Designing a minibinder against a DUF371 protein

Our target is a DUF371 domain-containing protein from Haloprofundus, and the sequence here may be just one domain of it.

Target: MKEEVVRARGHENVSARHASTFEVTSDDWLTPAGDCILAVDADRTPADFDPAFVDACRNENARIVATFEVDGVTERVEGHGHPDLTFEGDRSMVGRTSDHTDDRTIMLGAAFAAEGFDRELVDALADGAELTLTLRVGGGADD

We start from a helical binder of 72 residues.

Starting binder: QKYTEEEVEEIAKEVVKYYKKNGLSPNVVLMILEILKEEDIEKAKLFLKYLKKYSPNLDPDDVDQFKKYLEQ

Computed backbone of the complex, before any changes:
């Protein structure tokens, strides 16, 4: 098992209503229209991740779990990897319920998108709470 | 003040240039859609039309998000 940790913070405009994606951005701003974005001010982006973590994600059988920790509330969303994942995005990271990939994509086939997140966790983010995001990857064998 | 259709097109071109240079989350596009929608929903729709014209490889999840926002 390999992991990467990202720290970010909520924003008053977090709503988490998007049906197909969730996103964490290094931007320090968010308007009400950004309904996929859960957090801003991310201190790391996919381009900062360890090559070994990235290589482990480049497999359709890789199980990828994103754990969101906010004010004692924990939410987990599971998806999978794909050989096409580049982790070259240097601005934000995106989990998707679909199988579309780009440089921002950190998982495919996510169990749910922004609208599926626990509303207590989303409300805390809307109050500006700090987020710890932990990404873990396991490809059917323990690391 | 209202933006002309020509000005909306130029804004879309500048956003595409910015995207190619800096990488883009949907944040920038959604901010512009919000500003234009508050003025005139038809200008926001026109901006999205030009954005798709000048950036045919937009992320389909982003495009769906932009359309959903304008339909609210």
């Amino acid at each position: 098992m390999k992991e990467e940790v990202v720290r970010a913070r909520g924003h008053e405009n977090v709503s988490a209503r998007h049906a197909s994606t969730f996103e964490v951005t290094s931007d320090d701003w968010l308007t009400p229209a950004g309904d996929c974005i859960l957090a801003v001010d991310a201190d790391r982006t996919p381009a900062d991740f360890d090559p070994a973590f990235v290589d482990a994600c480049r497999n359709e059988n890789a199980r990828i779990v994103a754990t969101f920790e906010v004010d004692g509330v924990t939410e987990r969303v599971e998806g999978h990897g794909h050989p096409d994942l580049t982790f070259e995005g240097d601005r934000s990271m995106v989990g998707r319920t679909s199988d579309h990939t780009d440089d921002r994509t950190i998982m495919l086939g996510a169990a749910f998108a922004a609208e599926g997140f626990d509303r207590e966790l989303v409300d805390a983010l809307a109050d500006g709470a700090e987020l710890t995001l932990t990404l873990r990857v396991g490809g059917g064998a323990d690391d | 003040q209202k933006y002309t259709e020509e000005e909306v097109e130029e804004i879309a071109k500048e956003v595409v240039k910015y995207y190619k240079k800096n990488g883009l989350s949907p944040n920038v596009v959604l901010m512009i859609l919000e500003i234009l929608k508050e003025e005139d929903i038809e200008k926001a729709k026109l901006f999205l039309k030009y954005l798709k014209k000048y950036s045919p490889n937009l992320d389909p999840d982003d495009v769906d998000q932009f359309k959903k926002y304008l339909e609210q």

The site is mostly loops, including target residues W29 to I37, H18 and a charged patch around R104, alongside strand residues such as T21, E23 and R96. Every structure and binding effect here is computed, not measured. Each variant is compared with the parent, the best design up to that point. Mutations always refer to the binder.

1. We begin with N22L/M31L, in helices 1 and 2. The starting design has no reliable placement on the target, so neither old residue has contacts to describe. The ranking hardly moves, and the parent stays. Binder L31 rests against target W29 and binder L22 grazes target D90, apparently too little to matter.

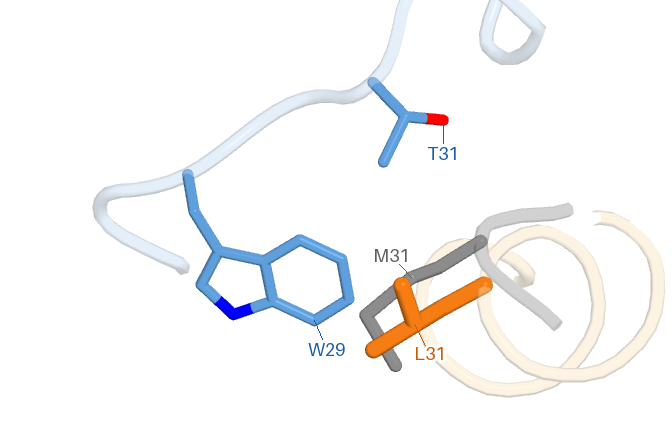
M31L near target W29 and T31, with the old side chain gray, the new one orange and target residues blue. Each close-up shows one of several predicted models, with close polar atoms joined by dashes; the description keeps to bonds found in a majority of the models.

2. P26V/M31A changes two helix 2 positions in that same unplaced design. The predicted effect is positive, and this becomes the parent. Binder V26 brushes target E23, C36 and R104, while binder A31 sits against target W29. Removing proline may steady the helix, and alanine may allow a close approach, but we cannot divide the credit.

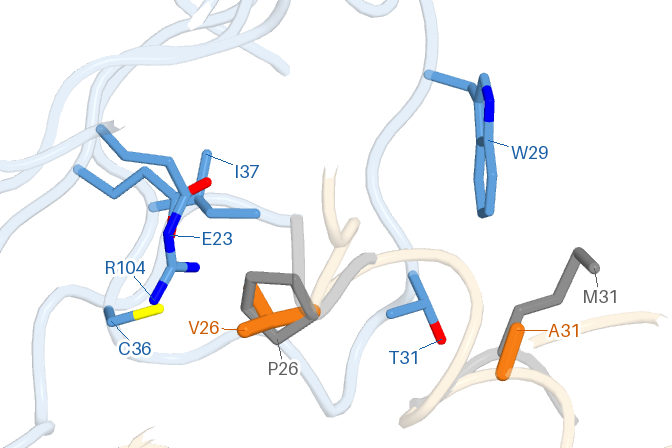
P26V/M31A with target E23, W29, T31, C36, I37 and R104.

3. Next comes N27V/D62Q. Binder N27, in helix 2, hydrogen-bonds to target D27 and the backbone of W29 and T31, and lies against W29 and L30. Binder D62, in helix 4, forms a salt bridge with target R104. The variant ranks far lower and is dropped. No reliable placement remains. Valine's side chain cannot hydrogen-bond and glutamine has no charge, so either loss could contribute.

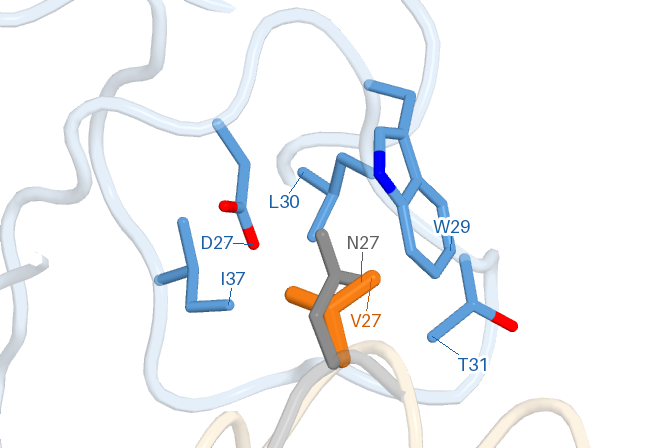
N27V, laid onto the earlier design's pose, with target D27, W29, L30, T31 and I37.

4. In E34L/D61Y, binder E34 of helix 2 starts out hydrogen-bonded to target T31. Binder D61, in helix 4, touches target T21, pairs with R96 and hydrogen-bonds to S98. The change is computed to be unfavorable, and we keep the parent. Again the placement becomes uncertain, plausibly because two acids with polar partners give way to largely hydrophobic side chains.

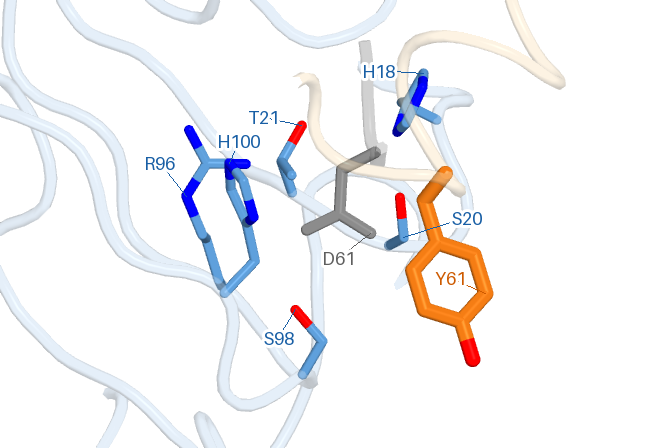
D61Y with target H18, S20, T21, R96, S98 and H100.

5. Now take L24P/K68R. Binder L24, in a loop, just reaches target R104, and K68, in helix 4, has no lasting contact. The modelled interaction gets stronger, so both mutations carry forward. Binder P24 settles against target R104, binder D59 gains a hydrogen bond to target H100, and R68 has no lasting partner here. Proline may stiffen the loop usefully, though it is not tested alone.

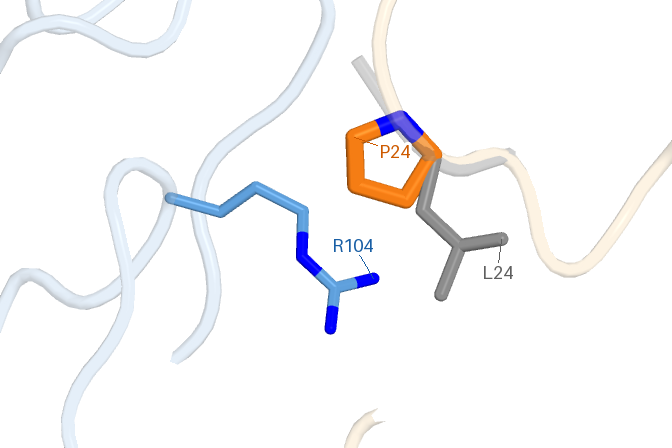
L24P beside target R104.

6. N27W stands alone, replacing the asparagine that hydrogen-bonds to target D27 and the W29 backbone and touches W29 and I37. The predicted effect is strongly negative, and the parent stays. The binder can no longer be placed with confidence. Tryptophan is probably too bulky here, and cannot reproduce the small amide's hydrogen bonds.

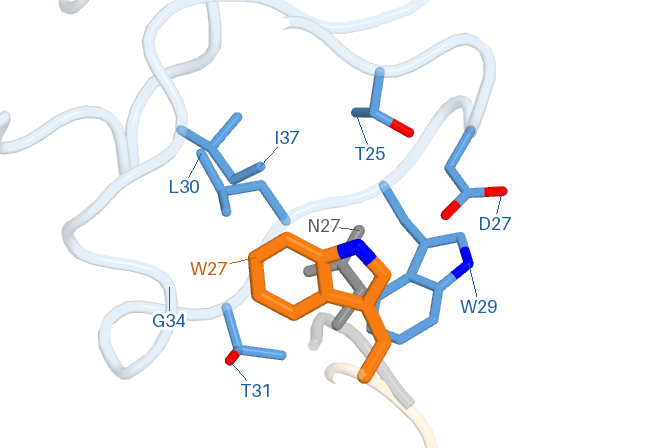
N27W with target D27, W29, L30, T31 and I37.

7. L30G removes a helix 2 side chain that leans on target A33. This variant ranks far higher and becomes the parent. Binder G30 only skims target T31 and A33, but other contacts shift. Binder N27 gains a hydrogen bond to the target T31 backbone, binder D64 gains one to target H18, and binder Q65 meets target G34. Hydrogen bonds from binder D59 to target H100 and binder Q65 to target D35 disappear. Glycine usually costs helix stability, so the likely benefit is room for the target loop to come closer.

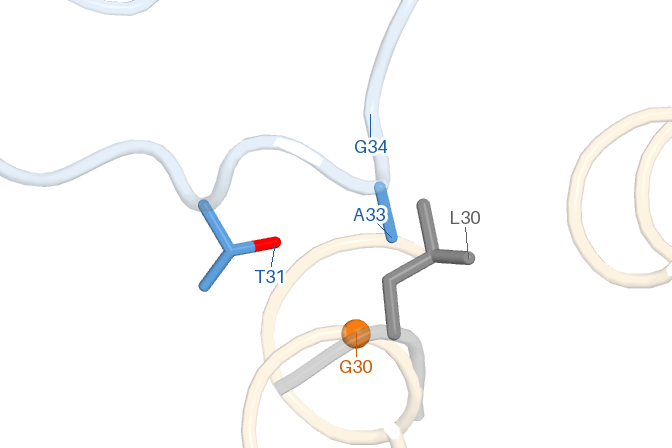
L30G with target T31, A33 and G34.

8. Q1N/D64E/Q65M spans the N-terminus and helix 4. Binder Q1 has no regular partner, and D64 hydrogen-bonds to target H18. Binder Q65 touches target H18, G34 and C36 and hydrogen-bonds to the D35 and C36 backbone. The combination is computed to be favorable, and we carry all three forward. Binder N1 stays free, E64 keeps the hydrogen bond, and M65 keeps the packing without the backbone bonds. Methionine may suit this patch better, and glutamate favors helices more than aspartate, but neither is isolated.

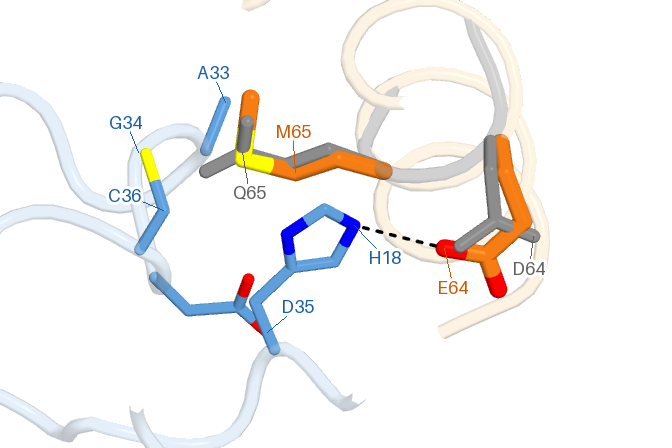
Q65M/D64E with target H18, A33, G34, D35 and C36.

9. K2N/S55D alters two loop residues without persistent target contacts. The predicted effect is neutral, leaving the parent in place. Neither replacement finds a partner, which probably explains it.

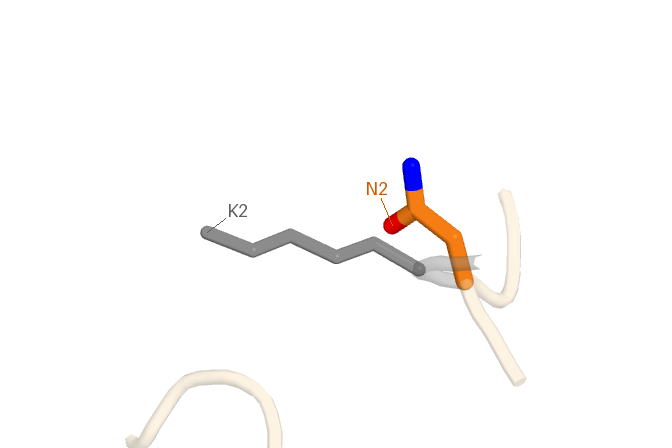
K2N, with no target residue close enough to draw.

10. D62E lengthens the acid paired with target R104. The modelled interaction is essentially unchanged, so we retain aspartate. Binder E62 keeps the salt bridge but approaches the like charge of target E23, and the extra reach seems to buy nothing.

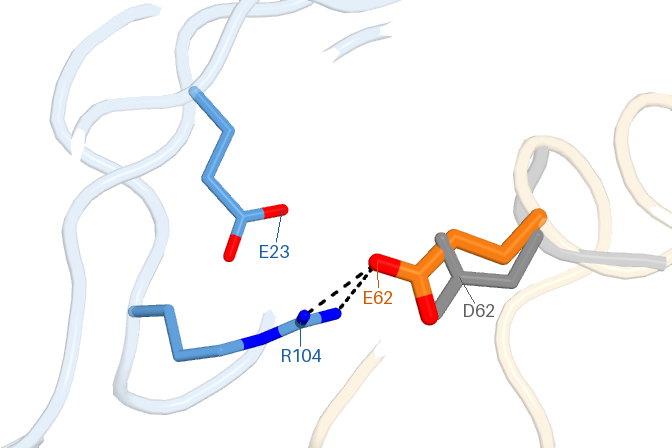
D62E with target E23 and R104.

11. With P24R/I41V, we replace the proline against target R104 and a helix 3 residue with no sustained target contact. The variant ranks about level, and the parent stays. Binder R24 forms salt bridges with target D102 and D103 but sits near positive R104, while V41 remains unengaged. Contacts with target R91 and D27 appear elsewhere, and binder V26 leaves target C36. Gains and losses may cancel.

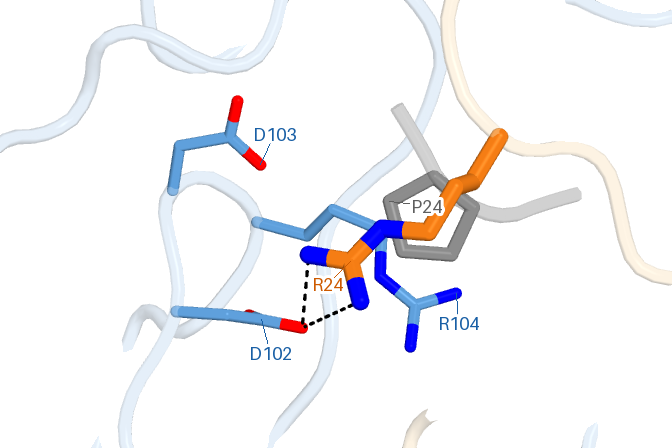
P24R with target D102, D103 and R104.

12. I11M changes a helix 1 residue that does not engage the target. It is computed to make little difference and is not kept. Methionine makes no lasting contact either.

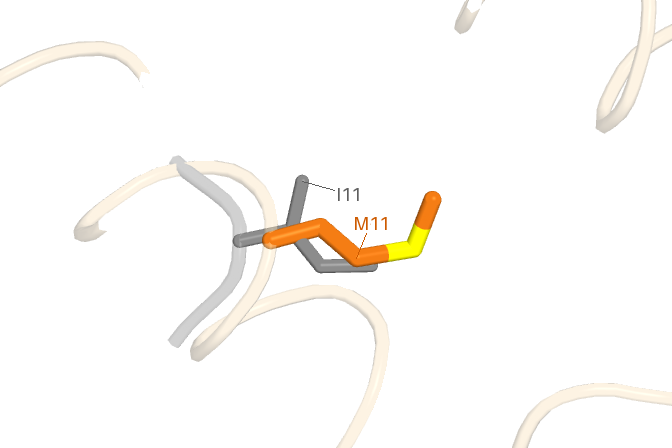
I11M, with no target residue within drawing range.

13. N22K puts a charge on helix 1, where the asparagine has no stable target partner. The ranking is much the same, and the parent remains. Lysine also goes unpaired, so this position seems to contribute little.

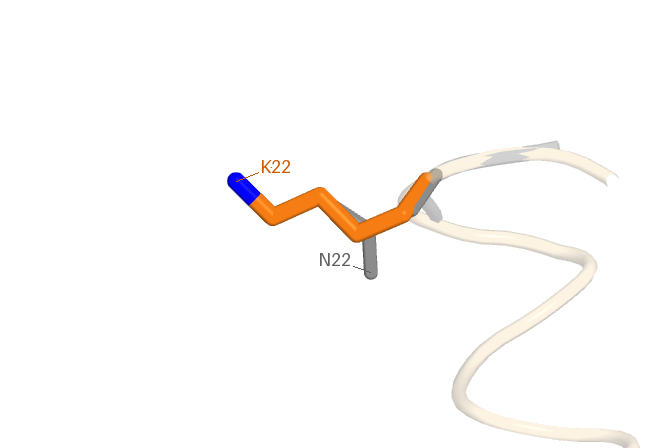
N22K, with no target residue near enough to show.

14. N27D/D62Q alters binder N27, hydrogen-bonded to target D27 and the W29 and T31 backbone, and binder D62, paired with target R104. The modelled interaction gets weaker, and we discard the variant. The binder's new D27 keeps the T31 bond but loses the other two and faces the target's own D27, a likely repulsion. Binder Q62 trades the salt bridge for hydrogen bonds to target T21, E23 and R104. Since the complex stays placed with Q62, valine looks the likelier cause in variant 3.

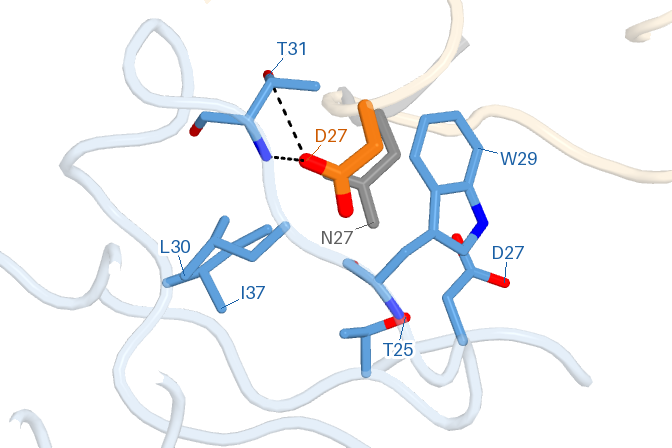
N27D with target T25, D27, W29, L30, T31 and I37.

15. Consider S25L/D59Q/F66L. In the binder's loops, S25 touches target R91, and D59 bridges target R96 and R104 while lying near D102. Binder F66, in helix 4, grazes target A33. The result is computed to be strongly unfavorable, so the parent stays. Binder L25 still touches target R91, Q59 turns to target H100, and L66 loses contact. Binder Y18, P24 and V26 also each lose a contact. Giving up both salt bridges is a plausible cause, though the other mutations may share the blame.

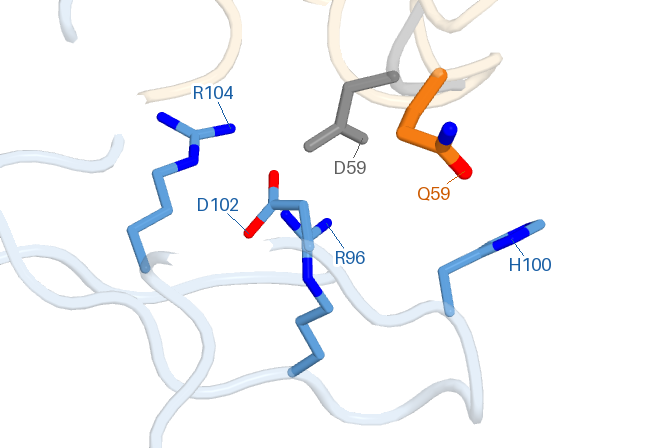
D59Q with target R96, H100, D102 and R104.

16. V28R/A31I enlarges two helix 2 residues. Binder V28 lightly touches target W29 and R91, and binder A31 rests on W29. We see no clear predicted effect, and keep the parent. Binder R28 pairs with target D27 and lies against W29 and R91, while binder I31 touches target W29 and T31. Repulsion from R91 may offset the added contacts.

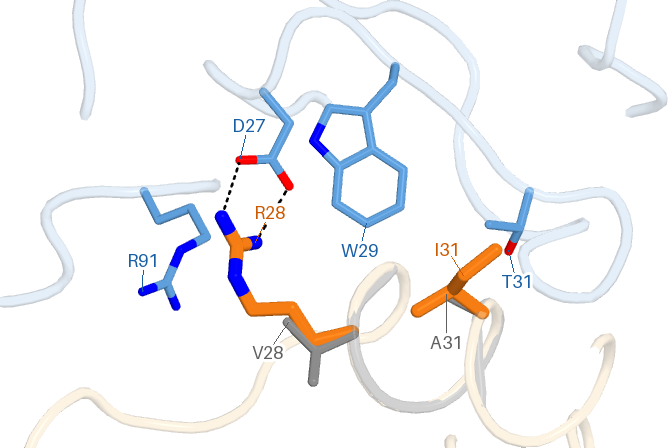
V28R/A31I with target D27, W29, T31 and R91.

17. N27D/D61T revisits binder N27, with its hydrogen bonds to target D27, W29 and T31. Binder D61 pairs with target R96, hydrogen-bonds to S20, touches T21 and makes a backbone hydrogen bond to H18. The variant ranks far lower and is set aside. Binder D27 again faces a like charge, T61 keeps only the backbone bond, and binder E64 loses its bond to target H18. The larger drop than in variant 14 suggests that binder D61 matters too.

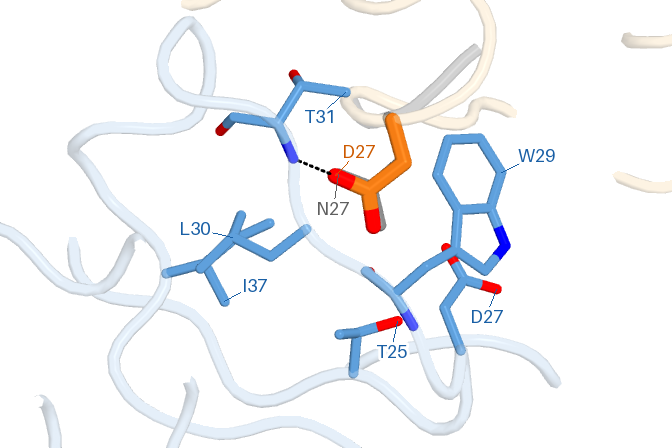
N27D with target D27, W29, L30 and T31.

The best design overall is variant 8, carrying Q1N/L24P/P26V/L30G/M31A/D64E/Q65M/K68R. It ranks far higher than the start, and its interface is predicted with confidence.

Final binder: NKYTEEEVEEIAKEVVKYYKKNGPSVNVVGAILEILKEEDIEKAKLFLKYLKKYSPNLDPDDVEMFKRYLEQ

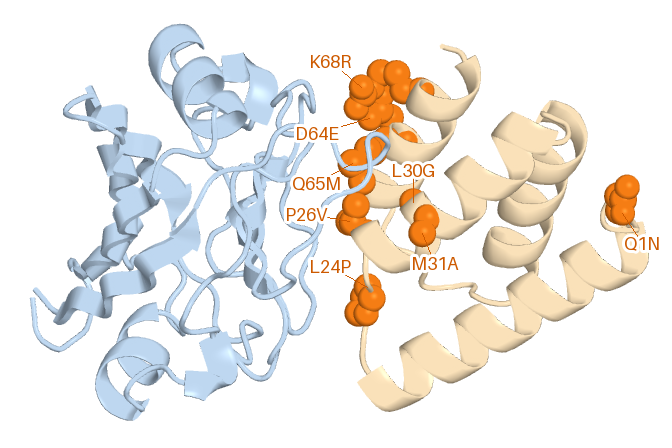
The whole final complex, with the target pale blue, the binder pale orange and side chains that differ from the start as orange spheres.

So what does this target want? On helix 2, the predictions favor asparagine at binder position 27, whose small, neutral amide bonds to target D27 and the neighboring loop backbone. Every variant with valine, tryptophan or aspartate there ranks lower. They favor glycine over leucine at binder position 30, the clearest single gain. Nearby, binder V26 rests on target C36 and I37, and A31 on target W29.

The predictions also favor acids at binder positions 59, 61 and 62, facing target R96 and R104, although their removal is only tested alongside other mutations. Either acid serves at 62. Helix 4 extends the modelled interface, with binder E64 bonded to target H18, M65 against H18, G34 and C36, R68 paired with D35, and Y69 on P32 and A33. At the edges, binder Y18 and S25 meet target R91, P24 meets R104, and P60 meets H100.

Designs fare best in these predictions when they avoid bulk at binder positions 27 and 30, an acid facing target D27, and loss of the acidic cluster. Added arginines show no computed gain where their new salt bridges also bring a like charge close.